# Side-chain substitutions in a nanobody designed against MbtK

The target is the bacterial lysine N-acyltransferase MbtK: MTLTFRPVTRADFALLRRWLEQPHVARWWNHATTSEALDRDFGGTADGTEPGEDLLALDDGEPVGLVQRSRLVDFADYRDEFAALTDVPDGAVTIDYLVGDPGRVGRGLGTAMIRAVVADTWRAYPRAPAVLVAVVAANARSWRALERAGFRRVAEGPMNPDNPVDDPLHYVYRLDRPDTGTVTGSG

The starting nanobody, numbered sequentially rather than by an antibody scheme, is: QVQLVESGGGLVQAGGSLRLSCGASGTIVSIITTGWYRQASGKQRELVASINFRGIIKYADSVKGRFTISRDNAKNTVYLQMNSLKPEDTAVYYCKAEEKKKWKIRDYWGQGTQVTVSS

Predicted structure:
């Protein structure tokens, strides 16, 4: 499976609404789906007036999921939540993600999306030393997908949950930029 | 969407007390941090007190020990009990709600309520 990404545009908002309304997404994202909420939360990024990226994941040209990606330095409050739990290296990138079709959940698509966007991240963010991701501990499907994609758990602790019904415990996962040079015995 | 309505402001003598209320209305997807800010004439708006989703509270040093913030999640209401009021507490007091989804934050502000403390 080879996934590609493109920026979300306003033409995609109807699709995002349909995905955000799906029970397997809504349970964790708890995102309002009114036109006002979509414009508020996706409009600035789509128009290029806010930092961060909203990316559609495409499987052979067909939309299959959403990946949100940002530098933590651009979002101080969120960076501070991570920094309370673990070291946040300068230039660290974070992601969040969803699989749109409930029929594709638990079939490796989430892991494939994470792997693909991380590979893209090393190209798009050449100074990023790591990707850090926080997942509410109850969402085991999500953090297991990170583990399968090569992330390691580096911390746990309270963070703001997207859904207030959740216990605030999160697991923090990290994947370091690969060393593409020759491994030396010194270190 | 989120609307915030403050009440409880007014004129009070120094040493007196007031209780501010902030009722949120409409459907709220998430309330992560709520709080009170104040702006005295000719000054910048400053944080007075905040309470996050876990009930963790922060106070400005100038009000610590005199003001108490509390929240009733069932009524979607935040309170500020202001005791031992001083003339320097005179300001317009604003309620703020911060809706937070991962790194995306949207601020909602009330219209403000005047608190005047006479000497």
């Amino acid at each position: 499976m080879t996934l590609t990404f493109r920026p979300v545009t306003r033409a995609d908002f109807a699709l995002l609404r349909r995905w955000l309304e799906q029970p397997h997404v809504a349970r964790w994202w708890n995102h309002a789906t009114t036109s006002e909420a979509l414009d508020r939360d996706f409009g600035g990024t789509a128009d290029g007036t806010e930092p961060g990226e909203d990316l559609l994941a495409l499987d052979d040209g067909e939309p299959v999921g959403l990946v949100q990606r940002s530098r933590l330095v651009d979002f101080a409050d969120y960076r501070d939540e991570f920094a309370a739990l673990t070291d946040v290296p300068d230039g660290a990138v974070t992601i969040d993600y969803l699989v749109g079709d409930p029929g594709r959940v638990g079939r490796g698509l989430g892991t494939a999306m994470i792997r693909a966007v991380v590979a893209d991240t090393w190209r798009a963010y050449p100074r990023a030393p790591a990707v850090l991701v926080a997942v509410v501990a109850a969402n085991a499907r999500s953090w297991r997908a990170l583990e399968r994609a090569g992330f390691r758990r580096v911390a746990e602790g309270p963070m703001n949950p997207d859904n207030p019904v959740d216990d605030p415990l999160h697991y923090v996962y990290r994947l370091d930029r690969p060393d593409t040079g020759t491994v030396t015995g010194s270190g | 969407q989120v609307q915030l309505v403050e009440s409880g402001g007014g004129l009070v003598q120094a040493g007196g007390s007031l209780r501010l209320s902030c009722g949120a209305s409409g459907t709220i997807v998430s309330i992560i941090t709520t709080g009170w800010y104040r702006q005295a004439s000719g000054k910048q708006r400053e944080l007075v007190a905040s309470i996050n989703f876990r009930g963790i509270i922060k106070y400005a040093d100038s009000v610590k020990g005199r003001f108490t913030i509390s929240r009733d999640n069932a009524k979607n209401t935040v309170y500020l009990q202001m005791n031992s009021l001083k003339p320097e507490d005179t300001a317009v007091y604003y309620c703020k709600a911060e809706e937070k989804k991962k790194w995306k934050i949207r601020d909602y502000w009330g219209q403000g309520t005047q608190v005047t403390v006479s000497s």

All structures and effects on binding described here are computed predictions, not measurements.

## 1. K101V+W103F

Carrying K101V+W103F, the binder is predicted to bind less readily than the starting design, which remains the reference. In the reference's CDR3, K101 hydrogen-bonds to the backbone of target W29, N30 and D162, while W103 lies against target Q68–S70, F75, Y78 and T94–D96. Valine cannot make those bonds, and phenylalanine offers a smaller ring, but the mutant's placement is too uncertain to apportion the loss.

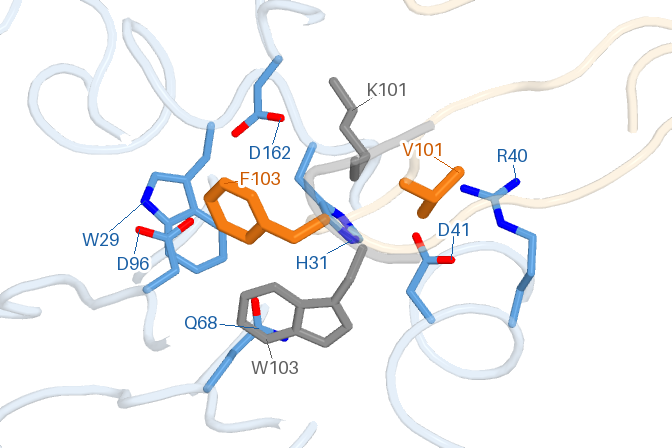
K101V+W103F overlaid on the reference pose near target W29, Q68 and D162, with old side chains gray, new ones orange and target residues blue. These views use one predicted model apiece and draw its polar contacts as dashes; the text counts only contacts that most of the models share.

## 2. K101W+K102I

Set against the reference, the K101W+K102I mutant is predicted to bind more weakly. Binder K102 ordinarily rests against target Y78 and D96 and forms a salt bridge with D162. The mutant cannot be placed reliably, though bulky, uncharged side chains plausibly suit these partly acidic surroundings poorly.

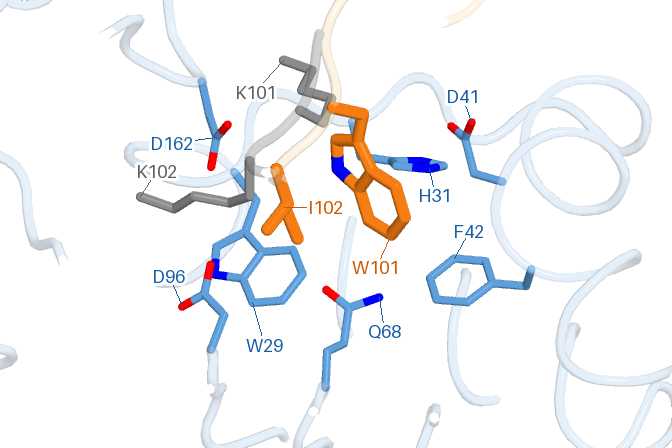
K101W+K102I beside target W29, H31, D96 and D162.

## 3. I32T+K104Q

Applied to the reference, I32T+K104Q yields a looser predicted binder. I32, in CDR1, touches target N160, while K104 hydrogen-bonds to target T45 and the D41 backbone and pairs with target D54. Glutamine can donate hydrogen bonds but cannot form a salt bridge. That may matter, although no dependable pose emerges and I32T could contribute.

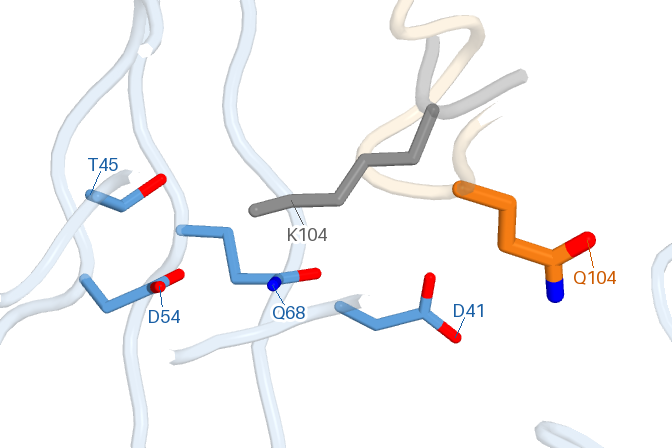
K104Q near target D41, T45 and D54.

## 4. W103H+Y108R

With W103H+Y108R, the binder is expected to engage the target less readily. Histidine is smaller and more polar than the tryptophan that spans the target's strands. At the end of CDR3, Y108 hydrogen-bonds to target R40, so arginine there could bring like charges together. Both explanations are inferences, since the mutant's orientation is unresolved.

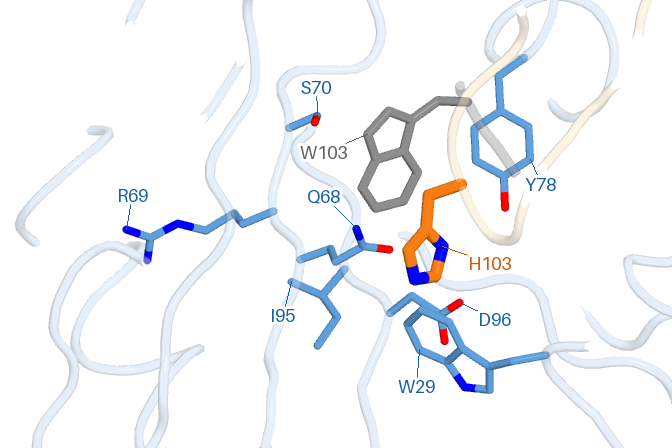
W103H overlaid on the reference pose near target Q68, S70, Y78 and D96.

## 5. K101H+K102F

Compared with the reference, the K101H+K102F mutant is predicted to bind far more weakly. Two flexible lysines, both in contact with target D162, give way to rigid rings. No trustworthy pose is obtained, but crowding and lost polar contacts are possible causes.

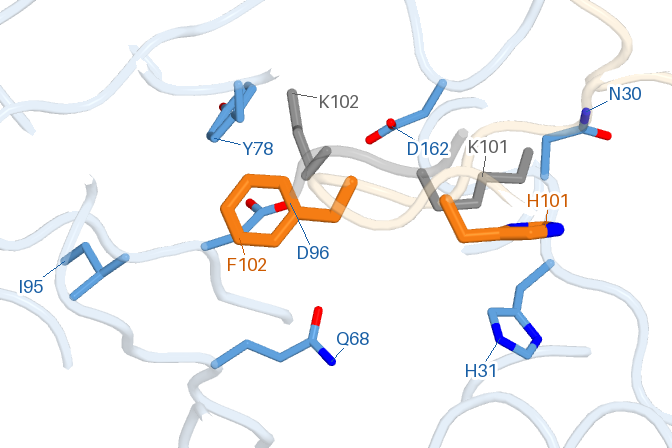
K101H+K102F among target N30, H31, Y78 and D162.

## 6. R54K+I105L

Introducing R54K+I105L gives a looser binder in the prediction. R54, in CDR2, leans against target P168, and I105, in CDR3, against target D77. Both substitutions preserve chemical character while altering shape. The mutant has no reliable placement, and the old contacts do not explain the loss.

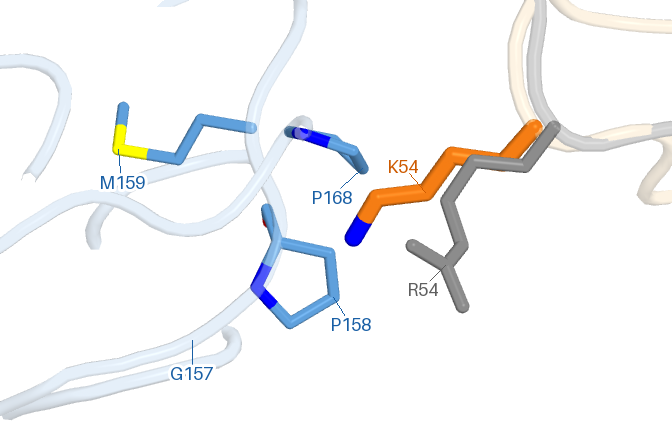
R54K overlaid on the reference pose near target P158, M159 and P168.

## 7. I105T+Y108Q

Bearing I105T+Y108Q, the nanobody is predicted to bind less readily. Threonine offers less nonpolar surface to target D77, and glutamine may not reach target R40 as tyrosine does. The new contacts cannot be established, leaving either substitution a possible cause.

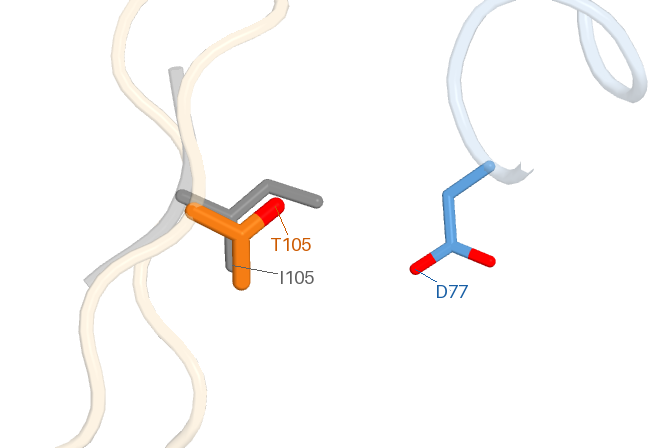
I105T beside target D77.

## 8. F53Y+K102N

The F53Y+K102N mutant and the reference are predicted to bind about equally, and the reference is retained. In CDR2, F53 covers target M159–P161 and P168, whereas tyrosine touches only P161. N102 gives up the salt bridge to target D162, keeps the backbone hydrogen bond to it and adds a bond to target Q68. Binder S30 and K100 gain bonds to target N30 and N160 respectively, while W103 loses its bond to target S70. Gains and losses appear to cancel, suggesting that position 102 need not be charged.

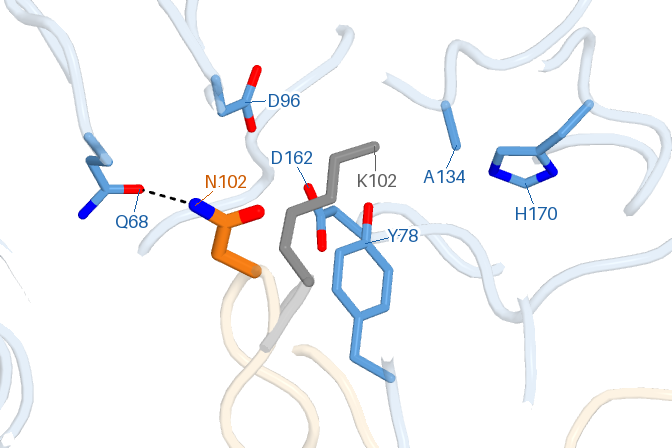
K102N near target Q68, D96 and D162.

## 9. F53L+R106N

F53L+R106N, applied to the reference, produces a weaker predicted binder. R106, in CDR3, forms salt bridges with target D41 and E50 and contacts target R40, despite their like charges. Asparagine is short and neutral, and leucine removes the ring that meets the target's prolines. Reduced coverage is a plausible reason, although the mutant's pose is uncertain.

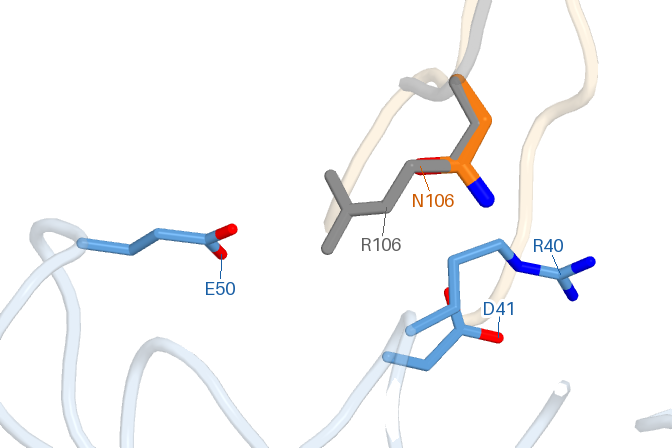
R106N overlaid on the reference pose near target R40, D41 and E50.

## 10. K102G+R106Y

With K102G+R106Y, the binder is predicted to bind more readily, and this mutant becomes the reference. G102 keeps only the backbone hydrogen bond to target D162, while binder K100 now forms a salt bridge with D162 and bonds to the target N160 backbone. Y106 still lies against target R40 and bonds to its backbone, and it hydrogen-bonds to target D41 in place of the earlier salt bridges. W103 loses its bond to target S70 and its contact with D96.

Glycine may let CDR3 settle more comfortably, and tyrosine may preserve arginine's reach without being repelled by target R40. Their separate contributions are unknown.

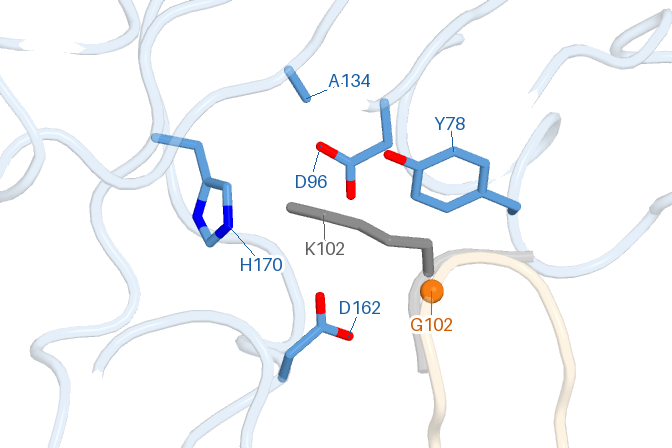
K102G near target Y78, D96 and D162.

## 11. K101R+G102P

Relative to the new reference, the K101R+G102P mutant is predicted to bind far more weakly. K101 here bonds to the backbone of target W29 and N30 and touches H31. Arginine retains its charge but adds bulk, while proline restricts the loop and lacks a backbone NH. Either could distort CDR3, though no reliable pose is available to show it.

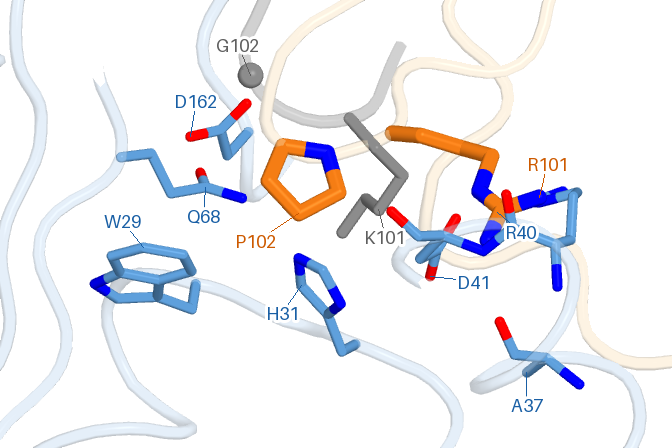
K101R+G102P overlaid on the reference pose near target W29, H31 and D162.

## 12. K100N+W103L

Applying K100N+W103L yields a much looser predicted binder. Asparagine cannot reproduce the salt bridge from K100 to target D162, and leucine lacks the broad face that W103 presents to the target's strands, F75 and Y78. The mutant cannot be positioned with confidence, and either loss may be responsible.

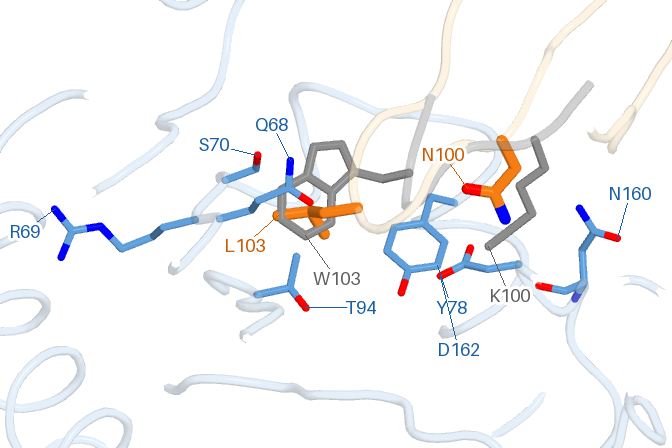
K100N+W103L near target Q68, Y78, N160 and D162.

## 13. F53M+G102Y

Carrying F53M+G102Y, the binder is expected to bind far less readily. A flexible methionine replaces the ring against target N160, P161 and P168, and a large ring replaces the glycine beside target D162. The pose is unresolved, but crowding at position 102 would be consistent with the earlier mutants bearing isoleucine or phenylalanine there.

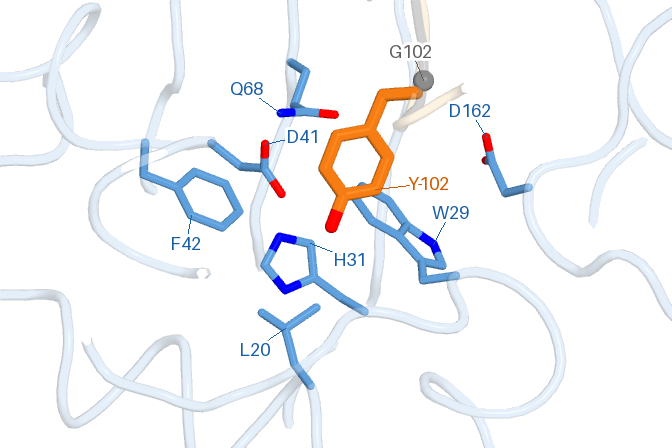
G102Y among target W29, H31, Q68 and D162.

## 14. W103M+Y106A

Against the reference, the W103M+Y106A mutant is predicted to bind far more weakly. M103 keeps most of tryptophan's partners, losing target S70, whereas A106 makes no persistent contact, abandoning target R40 and D41. Binder K100 and K101 also lose some contact, which a new backbone bond from binder Q1 to target E36 apparently does not offset. The contacts implicate position 106, although methionine may also fill its site less well.

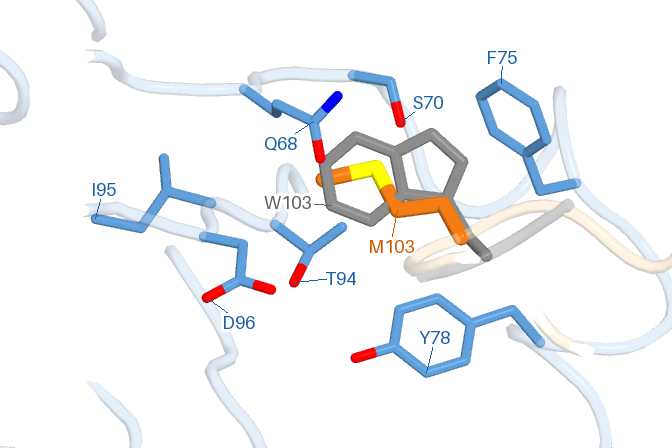
W103M among target S70, F75, Y78 and T94.

## 15. W103F+Y106E

W103F+Y106E, introduced into the reference, gives a looser predicted binder. F103 retains all of tryptophan's partners and adds target D96, but E106 has no lasting contact. Although glutamate could in principle pair with target R40, the neighbouring D41 may repel it. Binder F53 also loses target N160 and P168. Position 106 is again the likelier cause, without being isolated.

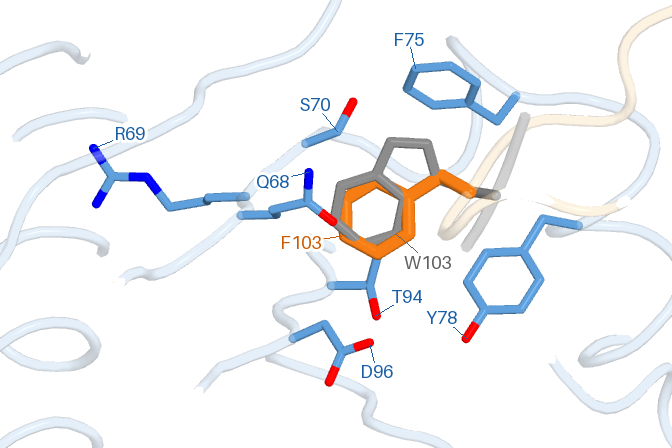
W103F among target Q68, F75, Y78 and D96.

## 16. K101D+G102S

With K101D+G102S, the nanobody is predicted to bind far less readily. Aspartate cannot donate the hydrogen bonds that lysine makes to the backbone of target W29 and N30, and it brings negative charge to an already acidic site. Serine, though small, restricts the backbone more than glycine does. Without a credible pose, these effects remain conjectural.

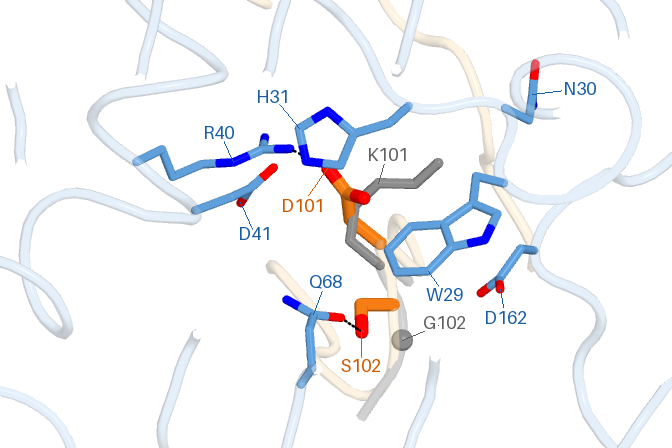
K101D+G102S near target W29, N30, D41 and D162.

## 17. F53W+K101V

The F53W+K101V mutant is predicted to bind more tightly than the reference and replaces it. W53 keeps target N160, P161 and P168 and extends to M159, as might be expected of a larger ring on a proline-rich loop. V101 exchanges lysine's hydrogen bonds for close contact with target H31 and D41. Binder W103 regains target D96, while S30 and G102 lose their bonds to target D162 and I32 leaves target N160.

Improved packing may outweigh the lost bonds. K101V also appears in the weaker first mutant, so its effect may depend on its neighbours, or its partner substitution may decide each outcome.

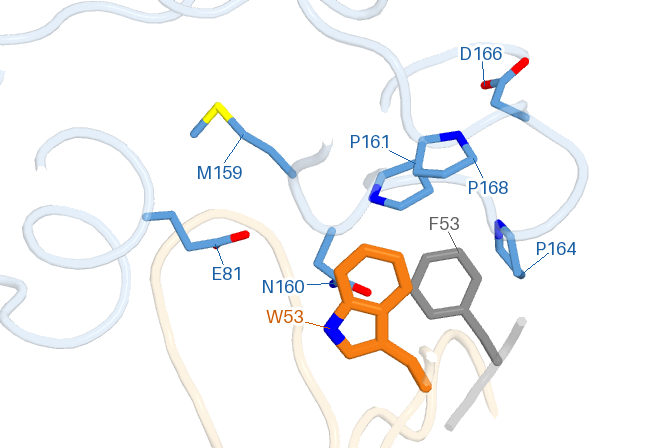
F53W beside target M159, N160, P161 and P168.

## 18. I105N+Y106I

Applied to this reference, I105N+Y106I yields a far looser predicted binder. N105 stays against target D77 and adds a hydrogen bond to it. I106 still touches target R40, but its side chain cannot hydrogen-bond, and the bonds to D41 and the R40 backbone disappear. Binder W53, R54 and K100 also lose contacts within target P158–N160. The new bond apparently cannot compensate for these losses.

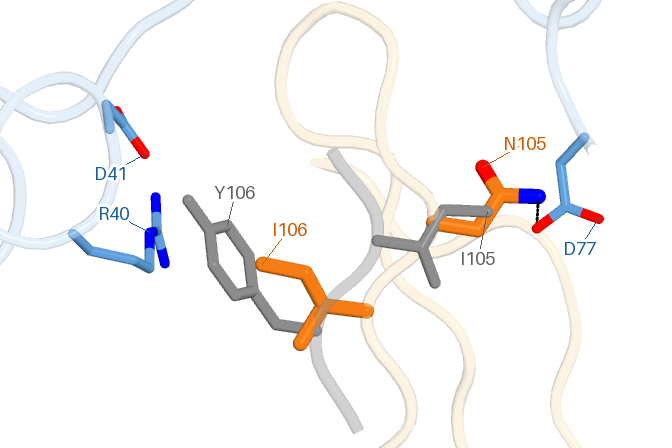
I105N+Y106I beside target R40, D41 and D77.

## The resulting design and the target's preferences

The best design is mutant 17, which carries F53W+K101V+K102G+R106Y. It is predicted to bind far better than the starting nanobody, with moderate confidence in the modelled interface.

Its sequence is: QVQLVESGGGLVQAGGSLRLSCGASGTIVSIITTGWYRQASGKQRELVASINWRGIIKYADSVKGRFTISRDNAKNTVYLQMNSLKPEDTAVYYCKAEEKVGWKIYDYWGQGTQVTVSS

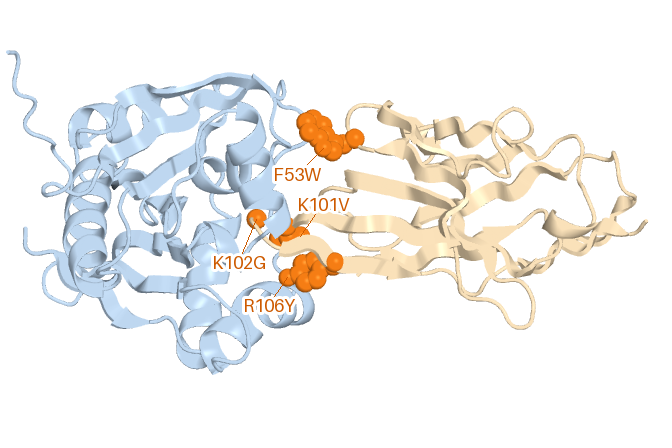
The final complex, with the target pale blue, the binder pale orange and side chains that differ from the start as orange spheres.

Because every mutant pairs two substitutions, preferences at single positions are inferred. The predictions favor large aromatic side chains at the main contact sites: binder W53 against the target's M159–P161 loop and P168, W103 across the target's strands, F75 and Y78, and Y106 against the helix bearing target R40 and D41. Position 106 appears to reward both reach and hydrogen bonding, which tyrosine supplies without a positive charge.

Within CDR3, the predictions favor glycine at 102 and accommodate compact valine at 101 alongside it. They also support retaining binder K100 near target N160, K104 near target D41 and E50, I105 against target D77, and Y108 bonded to target R40. Binder E99 pairs with R40 as well, but is untested.

The features to avoid, judging from the weaker predicted binders, are bulk or proline at 102, acidic side chains at 101 or 106, a short or purely nonpolar side chain at 106, and the loss of the aromatic ring at 53 or 103.